Designing an antibody against the PpiC domain of SurA

Our target is a PpiC domain of the chaperone SurA from Buchnera aphidicola subsp. Acyrthosiphon pisum. The site we are looking at is a helical stretch, rich in charged and polar side chains, together with nearby loops.

Here is the target: FKKINLSYILLPSLKQDSDNAVRNRTKIAENIVYKLKKGYDFEKLLIECEKNKSTFIVKKMFWKPLLDIQNSFFKTLNIFKKGQILGPIVGDKGLYILKVND

And here is our starting binder, an antibody Fv: VH: QVQLVQSGAEVKKPGASVKVSCKASGYTITDYETNWMRQAPGQGLEWMGWILNPRGRKTYADKFQGRVTFTLDTSISTAYMELSRLRSDDTAVYYCARFVSFFGGSLAYWGQGTLVTVSS VL: DVVMTQSPLSLPVTLGQPASISCRSSQSLEDVLGDSYLHWYLQKPGQSPQLLIYLASNRASGVPDRFSGSGSGTDFTLKISRVEAEDVGVYYCMQDLHDTDTFGQGTKLEIK

Predicted starting complex, target first:
Amino acid sequence: FKKINLSYILLPSLKQDSDNAVRNRTKIAENIVYKLKKGYDFEKLLIECEKNKSTFIVKKMFWKPLLDIQNSFFKTLNIFKKGQILGPIVGDKGLYILKVND
Amino acid sequence: QVQLVQSGAEVKKPGASVKVSCKASGYTITDYETNWMRQAPGQGLEWMGWILNPRGRKTYADKFQGRVTFTLDTSISTAYMELSRLRSDDTAVYYCARFVSFFGGSLAYWGQGTLVTVSS
Amino acid sequence: DVVMTQSPLSLPVTLGQPASISCRSSQSLEDVLGDSYLHWYLQKPGQSPQLLIYLASNRASGVPDRFSGSGSGTDFTLKISRVEAEDVGVYYCMQDLHDTDTFGQGTKLEIK
Repeated sequence: FKKINLSYILLPSLKQDSDNAVRNRTKIAENIVYKLKKGYDFEKLLIECEKNKSTFIVKKMFWKPLLDIQNSFFKTLNIFKKGQILGPIVGDKGLYILKVND
Repeated sequence: QVQLVQSGAEVKKPGASVKVSCKASGYTITDYETNWMRQAPGQGLEWMGWILNPRGRKTYADKFQGRVTFTLDTSISTAYMELSRLRSDDTAVYYCARFVSFFGGSLAYWGQGTLVTVSS
Repeated sequence: DVVMTQSPLSLPVTLGQPASISCRSSQSLEDVLGDSYLHWYLQKPGQSPQLLIYLASNRASGVPDRFSGSGSGTDFTLKISRVEAEDVGVYYCMQDLHDTDTFGQGTKLEIK
């Protein structure tokens, strides 16, 4: 099966999150995606997020089967372009922002 | 065009409740938060909370917890704010506003305001 | 809650002169990108508030370029380069980064 190389930033969900905390986290994630799509350097952002581990979880340059990504996040997305920014998307542990590396 | 139209002014006695309506047009009300603010005479704006509508999620500011209820009637595209056990210091203009989730969020669309007067 | 403190609370300005309004927050409003979740609203007499500036420095659609916002973290400034009669009203800063959204007390701008 085809595999895809990804990096992600996770804004984790907390068990006792208020609905306003969730809304404000979503705004942060949306702003991050906007800036990335306008050309902000993703690798620079990963470095900044690693400095704030209470707010962000980062995973860099890992391979996943394409079908697993489609099933988890993007059931109808059939084309992935190198450098593409995906999200923010609700996942199992919170909000994910993904970059397609290859 | 996006428009929020609120119900008319109300006069209430202490201990009563008031229910302010906010009718949305130009968009699907369940797609966006409806935020509620109030402004006492000669005073500043005070955030009361919001309702987000695919699932009825809502937040109430701590000051209003237990006295305020936000609801929706999607069949008529209308949000409601109900404030109970009214006191004279609840006299204010109440505003609804749609949250625009464009990077940092903003309250770009506001209703015209509803004056609620609480007097004996 | 995050306390938002505006100064001055009353700002009489001569028509055509600059105006400057300060807003200070009790906690940082900055995210990981360095964006500050600080917004400015104008409430003209008899009107609902309208958005002027979002994320500290970005003008909302239709807002004249004589309005500018600056600052980051906890200290923010709204400037009007040349005050016009239509600028009269109450200016509010507002934050929506933290668990509770909060407004400043307002700054009433008047033409003297």

Nobody has made or assayed these antibodies, so every structure and outcome I describe is computed. Heavy-chain residues carry the prefix H:, light-chain residues L:, and target residues none, with numbering sequential along each chain. Each mutant is built on the best design so far, which I call the parent. At the outset, the parent cannot be placed on the target with confidence.

1. We begin with H:W50S + H:F99A + L:L33T + L:D96Y, spread over four loops. Without a reliable pose, we cannot say what the old residues touch. After these swaps, the binder is predicted to fare as poorly as before. Trimming two aromatic side chains and adding one elsewhere yields no trustworthy interface, so we keep the parent.

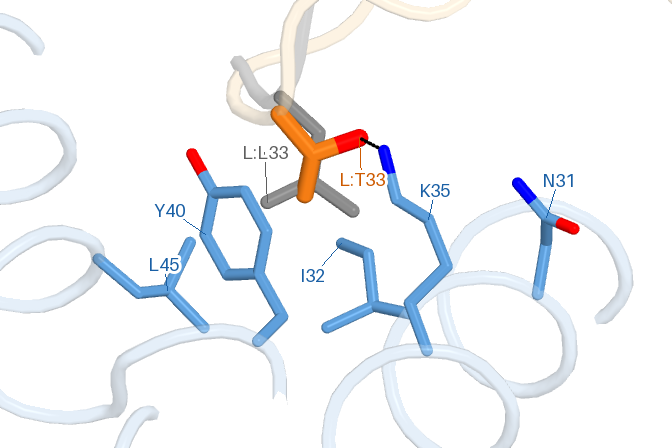
Here L:L33T appears with the old side chain gray, the new one orange, and target residues N31, I32, K35, Y40 and L45 blue. Dashes in these pictures mark polar contacts in a single prediction; the text follows the consensus of the predictions, so the two can differ.

2. Now take H:P54K + H:F103Y + L:D96N + L:L97N, which puts polar groups at positions whose contacts are unknown. Probably, going by the calculation, this leaves binding just as poor. The pose remains uncertain, and nothing is carried forward.

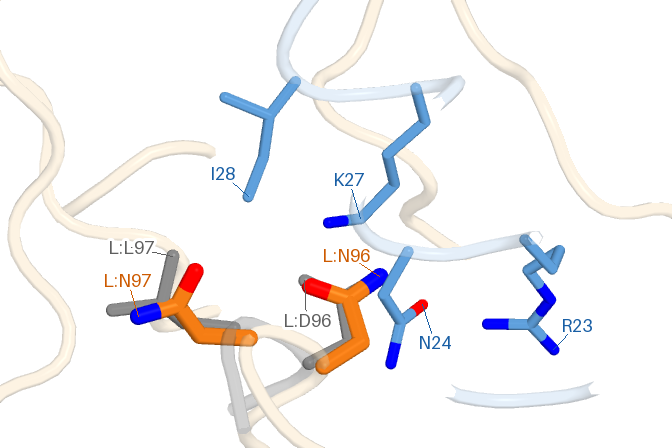
L:D96N + L:L97N is shown with target residues R23, N24, K27 and I28.

3. What about L:L97N alone? It exchanges a CDR-L3 leucine, with no assignable partner, for an amide of similar size. In the predictions, the swap appears neutral. There are still no dependable contacts to interpret, and the parent stays.

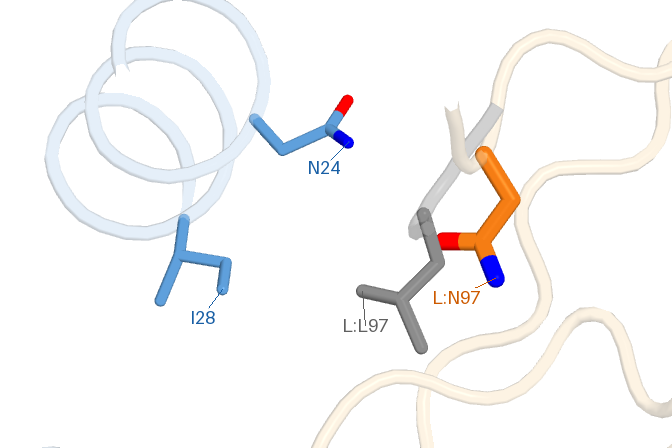
L:L97N is shown with target residues N24 and I28.

4. Next comes H:L52F + H:F102G + H:F103Y + L:L97G, redistributing bulk across three loops whose partners we do not know. After these swaps, expected binding is as weak as before. The mutant finds no convincing placement, and we set it aside.

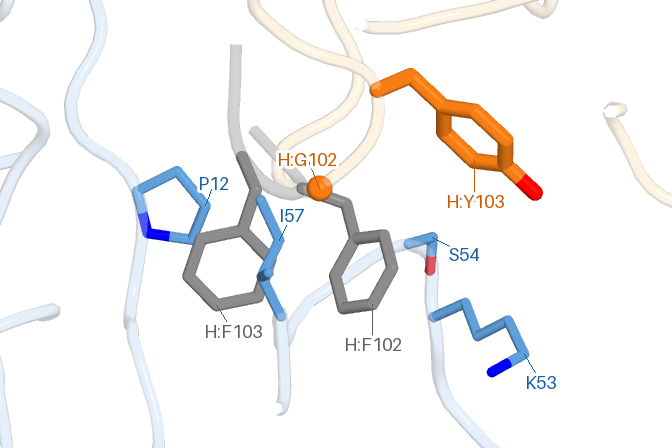
H:F102G + H:F103Y is shown with target residues P12, K53, S54 and I57, the old binder laid onto the new pose.

5. H:G105W replaces a CDR-H3 glycine, without established contacts, with the largest side chain available. This probably leaves modelled binding no better. The indole produces no credible pose, so glycine stays.

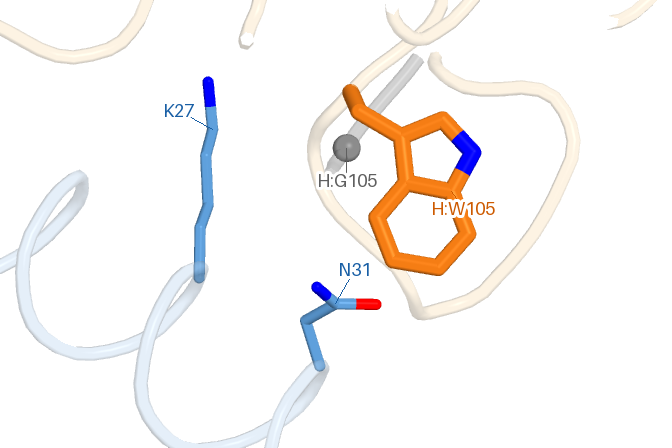
H:G105W is shown with target residues K27 and N31.

6. H:W50Q trades a CDR-H2 tryptophan, its contacts undetermined, for a flexible amide. By the computation, the swap appears to make no difference. Placement is still doubtful, and we keep tryptophan.

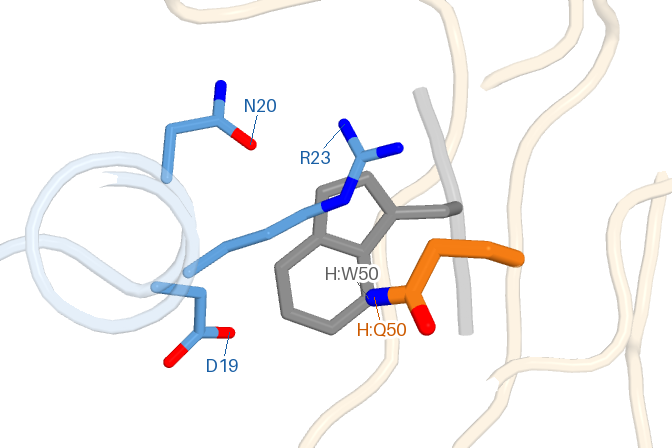
H:W50Q is shown with target residues D19, N20 and R23.

7. In the same loop, H:T59N turns a threonine with no known partner into another small polar residue. After this swap, predicted binding stays equally poor. No reliable contacts emerge, and the parent stands.

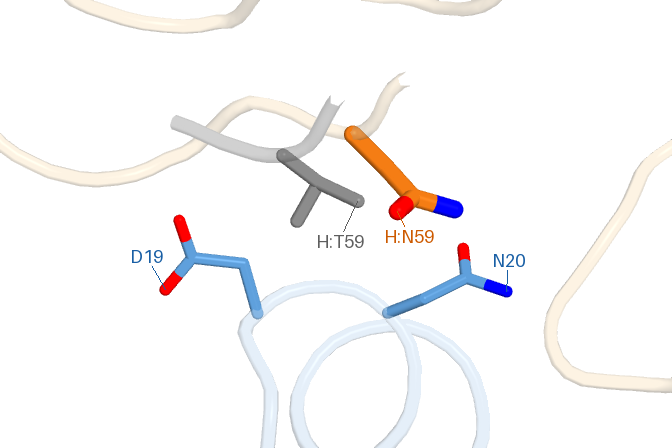
H:T59N is shown with target residues D19 and N20.

8. H:T59H puts an imidazole ring in place of that same threonine. Probably, this leaves computed binding where it was. With neither design securely placed, we learn little about the position's preferences, and threonine remains.

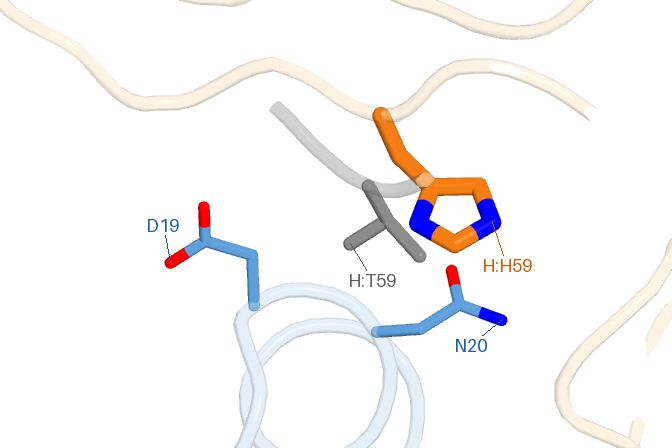
H:T59H is shown with target residues D19 and N20.

9. Consider H:R55F + H:G105T + L:D31N + L:D96N, replacing three charged residues and a glycine, all without established contacts. In the predictions, this appears to boost binding greatly, and the mutant becomes our parent. We now have a pose to read. H:T105 rests against K27, L:N31 hydrogen-bonds to the target's N31, and the backbone of L:N96 bonds to K27, while H:F55 makes no lasting contact. Threonine plausibly supplies packing surface that glycine lacks, and asparagine can donate hydrogen bonds where aspartate only accepts them. Still, no single swap can take the credit, and remember that L:D96N, in different company, does not rescue mutant 2.

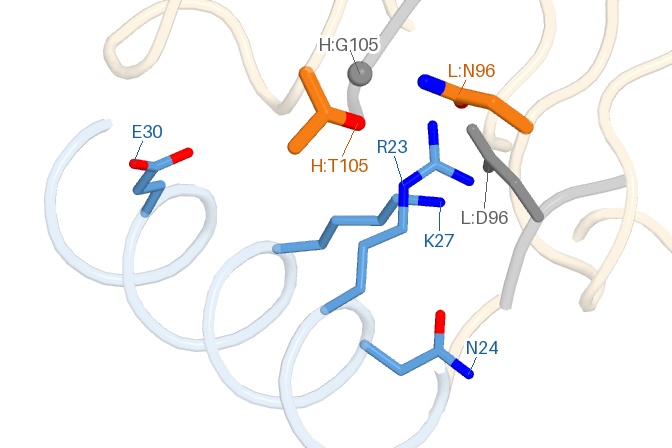
H:G105T + L:D96N is shown with target residues R23, N24, K27 and E30.

10. H:T105D places a carboxylate where threonine leans on K27. After this swap, the binder is predicted to bind tighter, and we carry it forward. Yet H:D105 has no consistent partner. Elsewhere, H:S101 gains a hydrogen bond to E30, the H:F102 backbone bonds to K37, and L:L33 settles against K35, while L:Y37 loses its bond to the target's N31. The loops may be settling differently, but the aspartate's own contacts do not explain the gain.

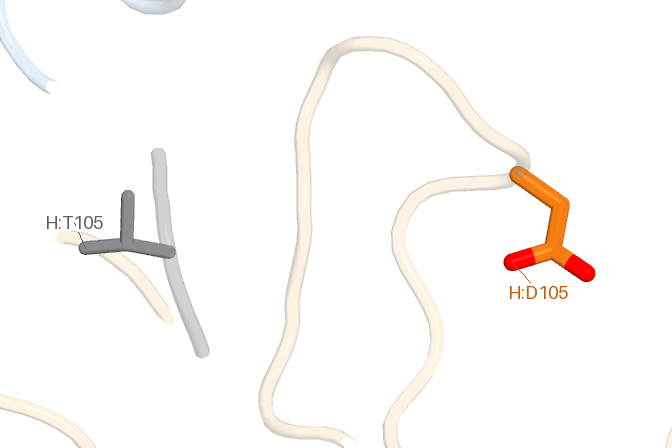
H:T105D is shown with the old binder laid onto the new pose and no target residue near enough to draw.

11. Now H:T34I + H:F102G + H:D105T + L:E30V. Of the old residues, only H:F102 steadily engages the target, lying against E30 and Y34 and bonding to K37 through its backbone. Probably, these swaps leave modelled binding tighter, and this mutant becomes the parent. The H:G102 backbone bonds to E30, and the restored H:T105 lies against K27 and E30. H:R57 gains a hydrogen bond to the backbone of D17, and H:F99 meets T26 and E30. Meanwhile H:F103 leaves E30 and P88, and L:L33 leaves I32. Glycine may let CDR-H3 fit the helix differently, though the swaps are not separated. Nor does this show that threonine beats aspartate, since mutant 10, the only direct comparison, points the other way.

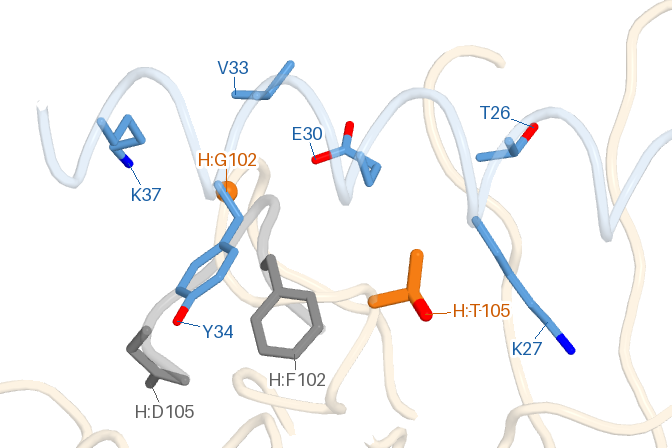
H:F102G + H:D105T is shown with target residues T26, K27, E30, V33, Y34 and K37.

12. L:N58V changes a CDR-L2 asparagine that hydrogen-bonds to Y34 and K38 and also rests on Y34. By the computation, the swap appears to compromise binding, so we keep the parent. Valine only grazes Y34. New contacts form between H:F103 and Y34, the H:G104 backbone and E30, and L:L33 and I32, but H:R57 releases D17 and H:F99 comes off T26 and E30. The likely problem is that valine's side chain cannot replace the amide's hydrogen bonds.

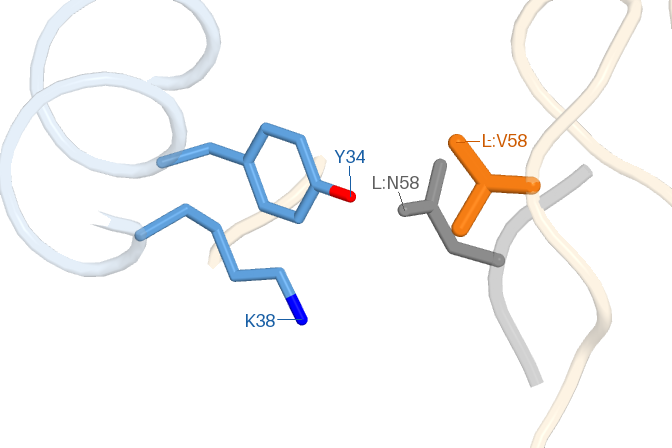
L:N58V is shown with target residues Y34 and K38.

13. Take H:K58H + H:F99Q + L:N31S + L:D101Y. In the parent, the H:K58 backbone bonds to D19, H:F99 covers T26 and E30, L:N31 bonds to the target's N31, and L:D101 forms a salt bridge with R23. After these swaps, the binder is expected to bind far more loosely, and the parent stays. The mutant can no longer be placed reliably. Removing a salt bridge and aromatic packing together is a plausible cause, but we cannot apportion the blame.

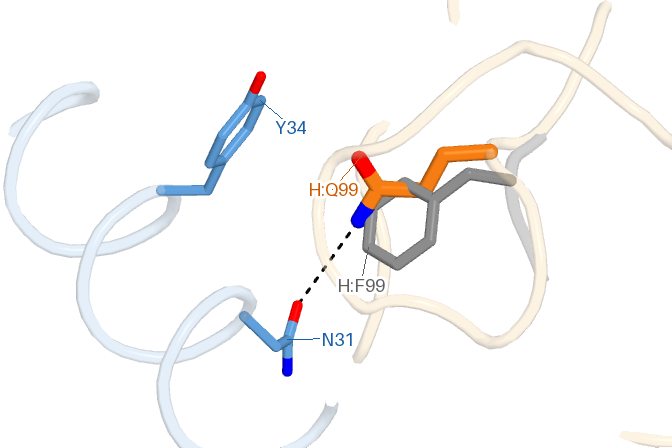
H:F99Q is shown with target residues N31 and Y34, the old binder laid onto the new pose.

14. H:F103Y adds a hydroxyl to a CDR-H3 ring that just brushes K37. Probably, this leaves predicted binding about as tight, and we retain phenylalanine. The tyrosine finds no steady partner, although L:N58 gains packing against K38. The ring seems too peripheral for its hydroxyl to matter.

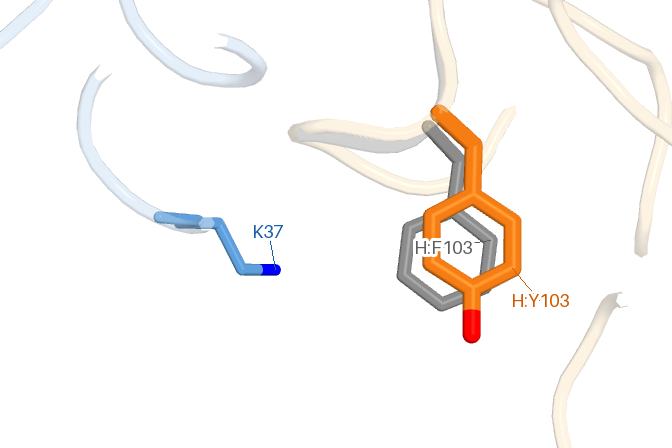
H:F103Y is shown with target residue K37.

So our best design is mutant 11, which differs from the start by H:T34I + H:R55F + H:F102G + H:G105T + L:E30V + L:D31N + L:D96N. Its modelled interface is confident, and it is predicted to bind far better than the starting antibody.

Here is its sequence: VH: QVQLVQSGAEVKKPGASVKVSCKASGYTITDYEINWMRQAPGQGLEWMGWILNPFGRKTYADKFQGRVTFTLDTSISTAYMELSRLRSDDTAVYYCARFVSGFGTSLAYWGQGTLVTVSS VL: DVVMTQSPLSLPVTLGQPASISCRSSQSLVNVLGDSYLHWYLQKPGQSPQLLIYLASNRASGVPDRFSGSGSGTDFTLKISRVEAEDVGVYYCMQNLHDTDTFGQGTKLEIK

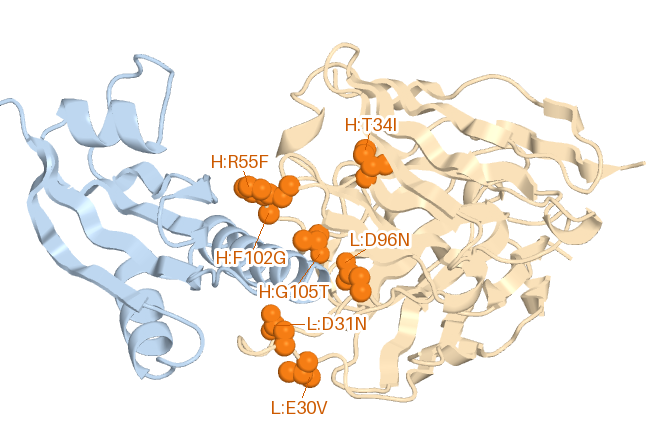
The whole complex shows the target in pale blue, the binder in pale orange, and side chains changed from the start as orange spheres.

What does this target want? At one end of the helix, the predictions favor complementary charges: the acids H:E33 and L:D101 pair with R23, and the basic H:R57 pairs with D19. The aromatic H:W50 lies against both target residues, while small polar side chains bond nearby, H:N35 to R23, and H:T59 and L:D99 to N20.

Along the middle, the favored design has a ring at H:F99 and small residues at H:S101, H:G102 and H:T105, gathered around E30, while the CDR-L3 backbone holds K27. Farther along, it offers amides, L:N31 for the target's N31 and L:N58 for Y34 and K38. The acid L:D35 pairs with K35, and L:V32, L:L33, L:Y37, L:Y54 and L:L55 provide packing. Many of these positions are never varied alone, so their roles rest on the modelled structure.

The predictions argue most directly against trading the L:N58 amide for a nonpolar valine, and most strongly against changing H:K58, H:F99, L:N31 and L:D101 together. A hydroxyl on H:F103 buys nothing evident. And they favor checking the whole interface after every swap, because contacts can shift far from the residue you change.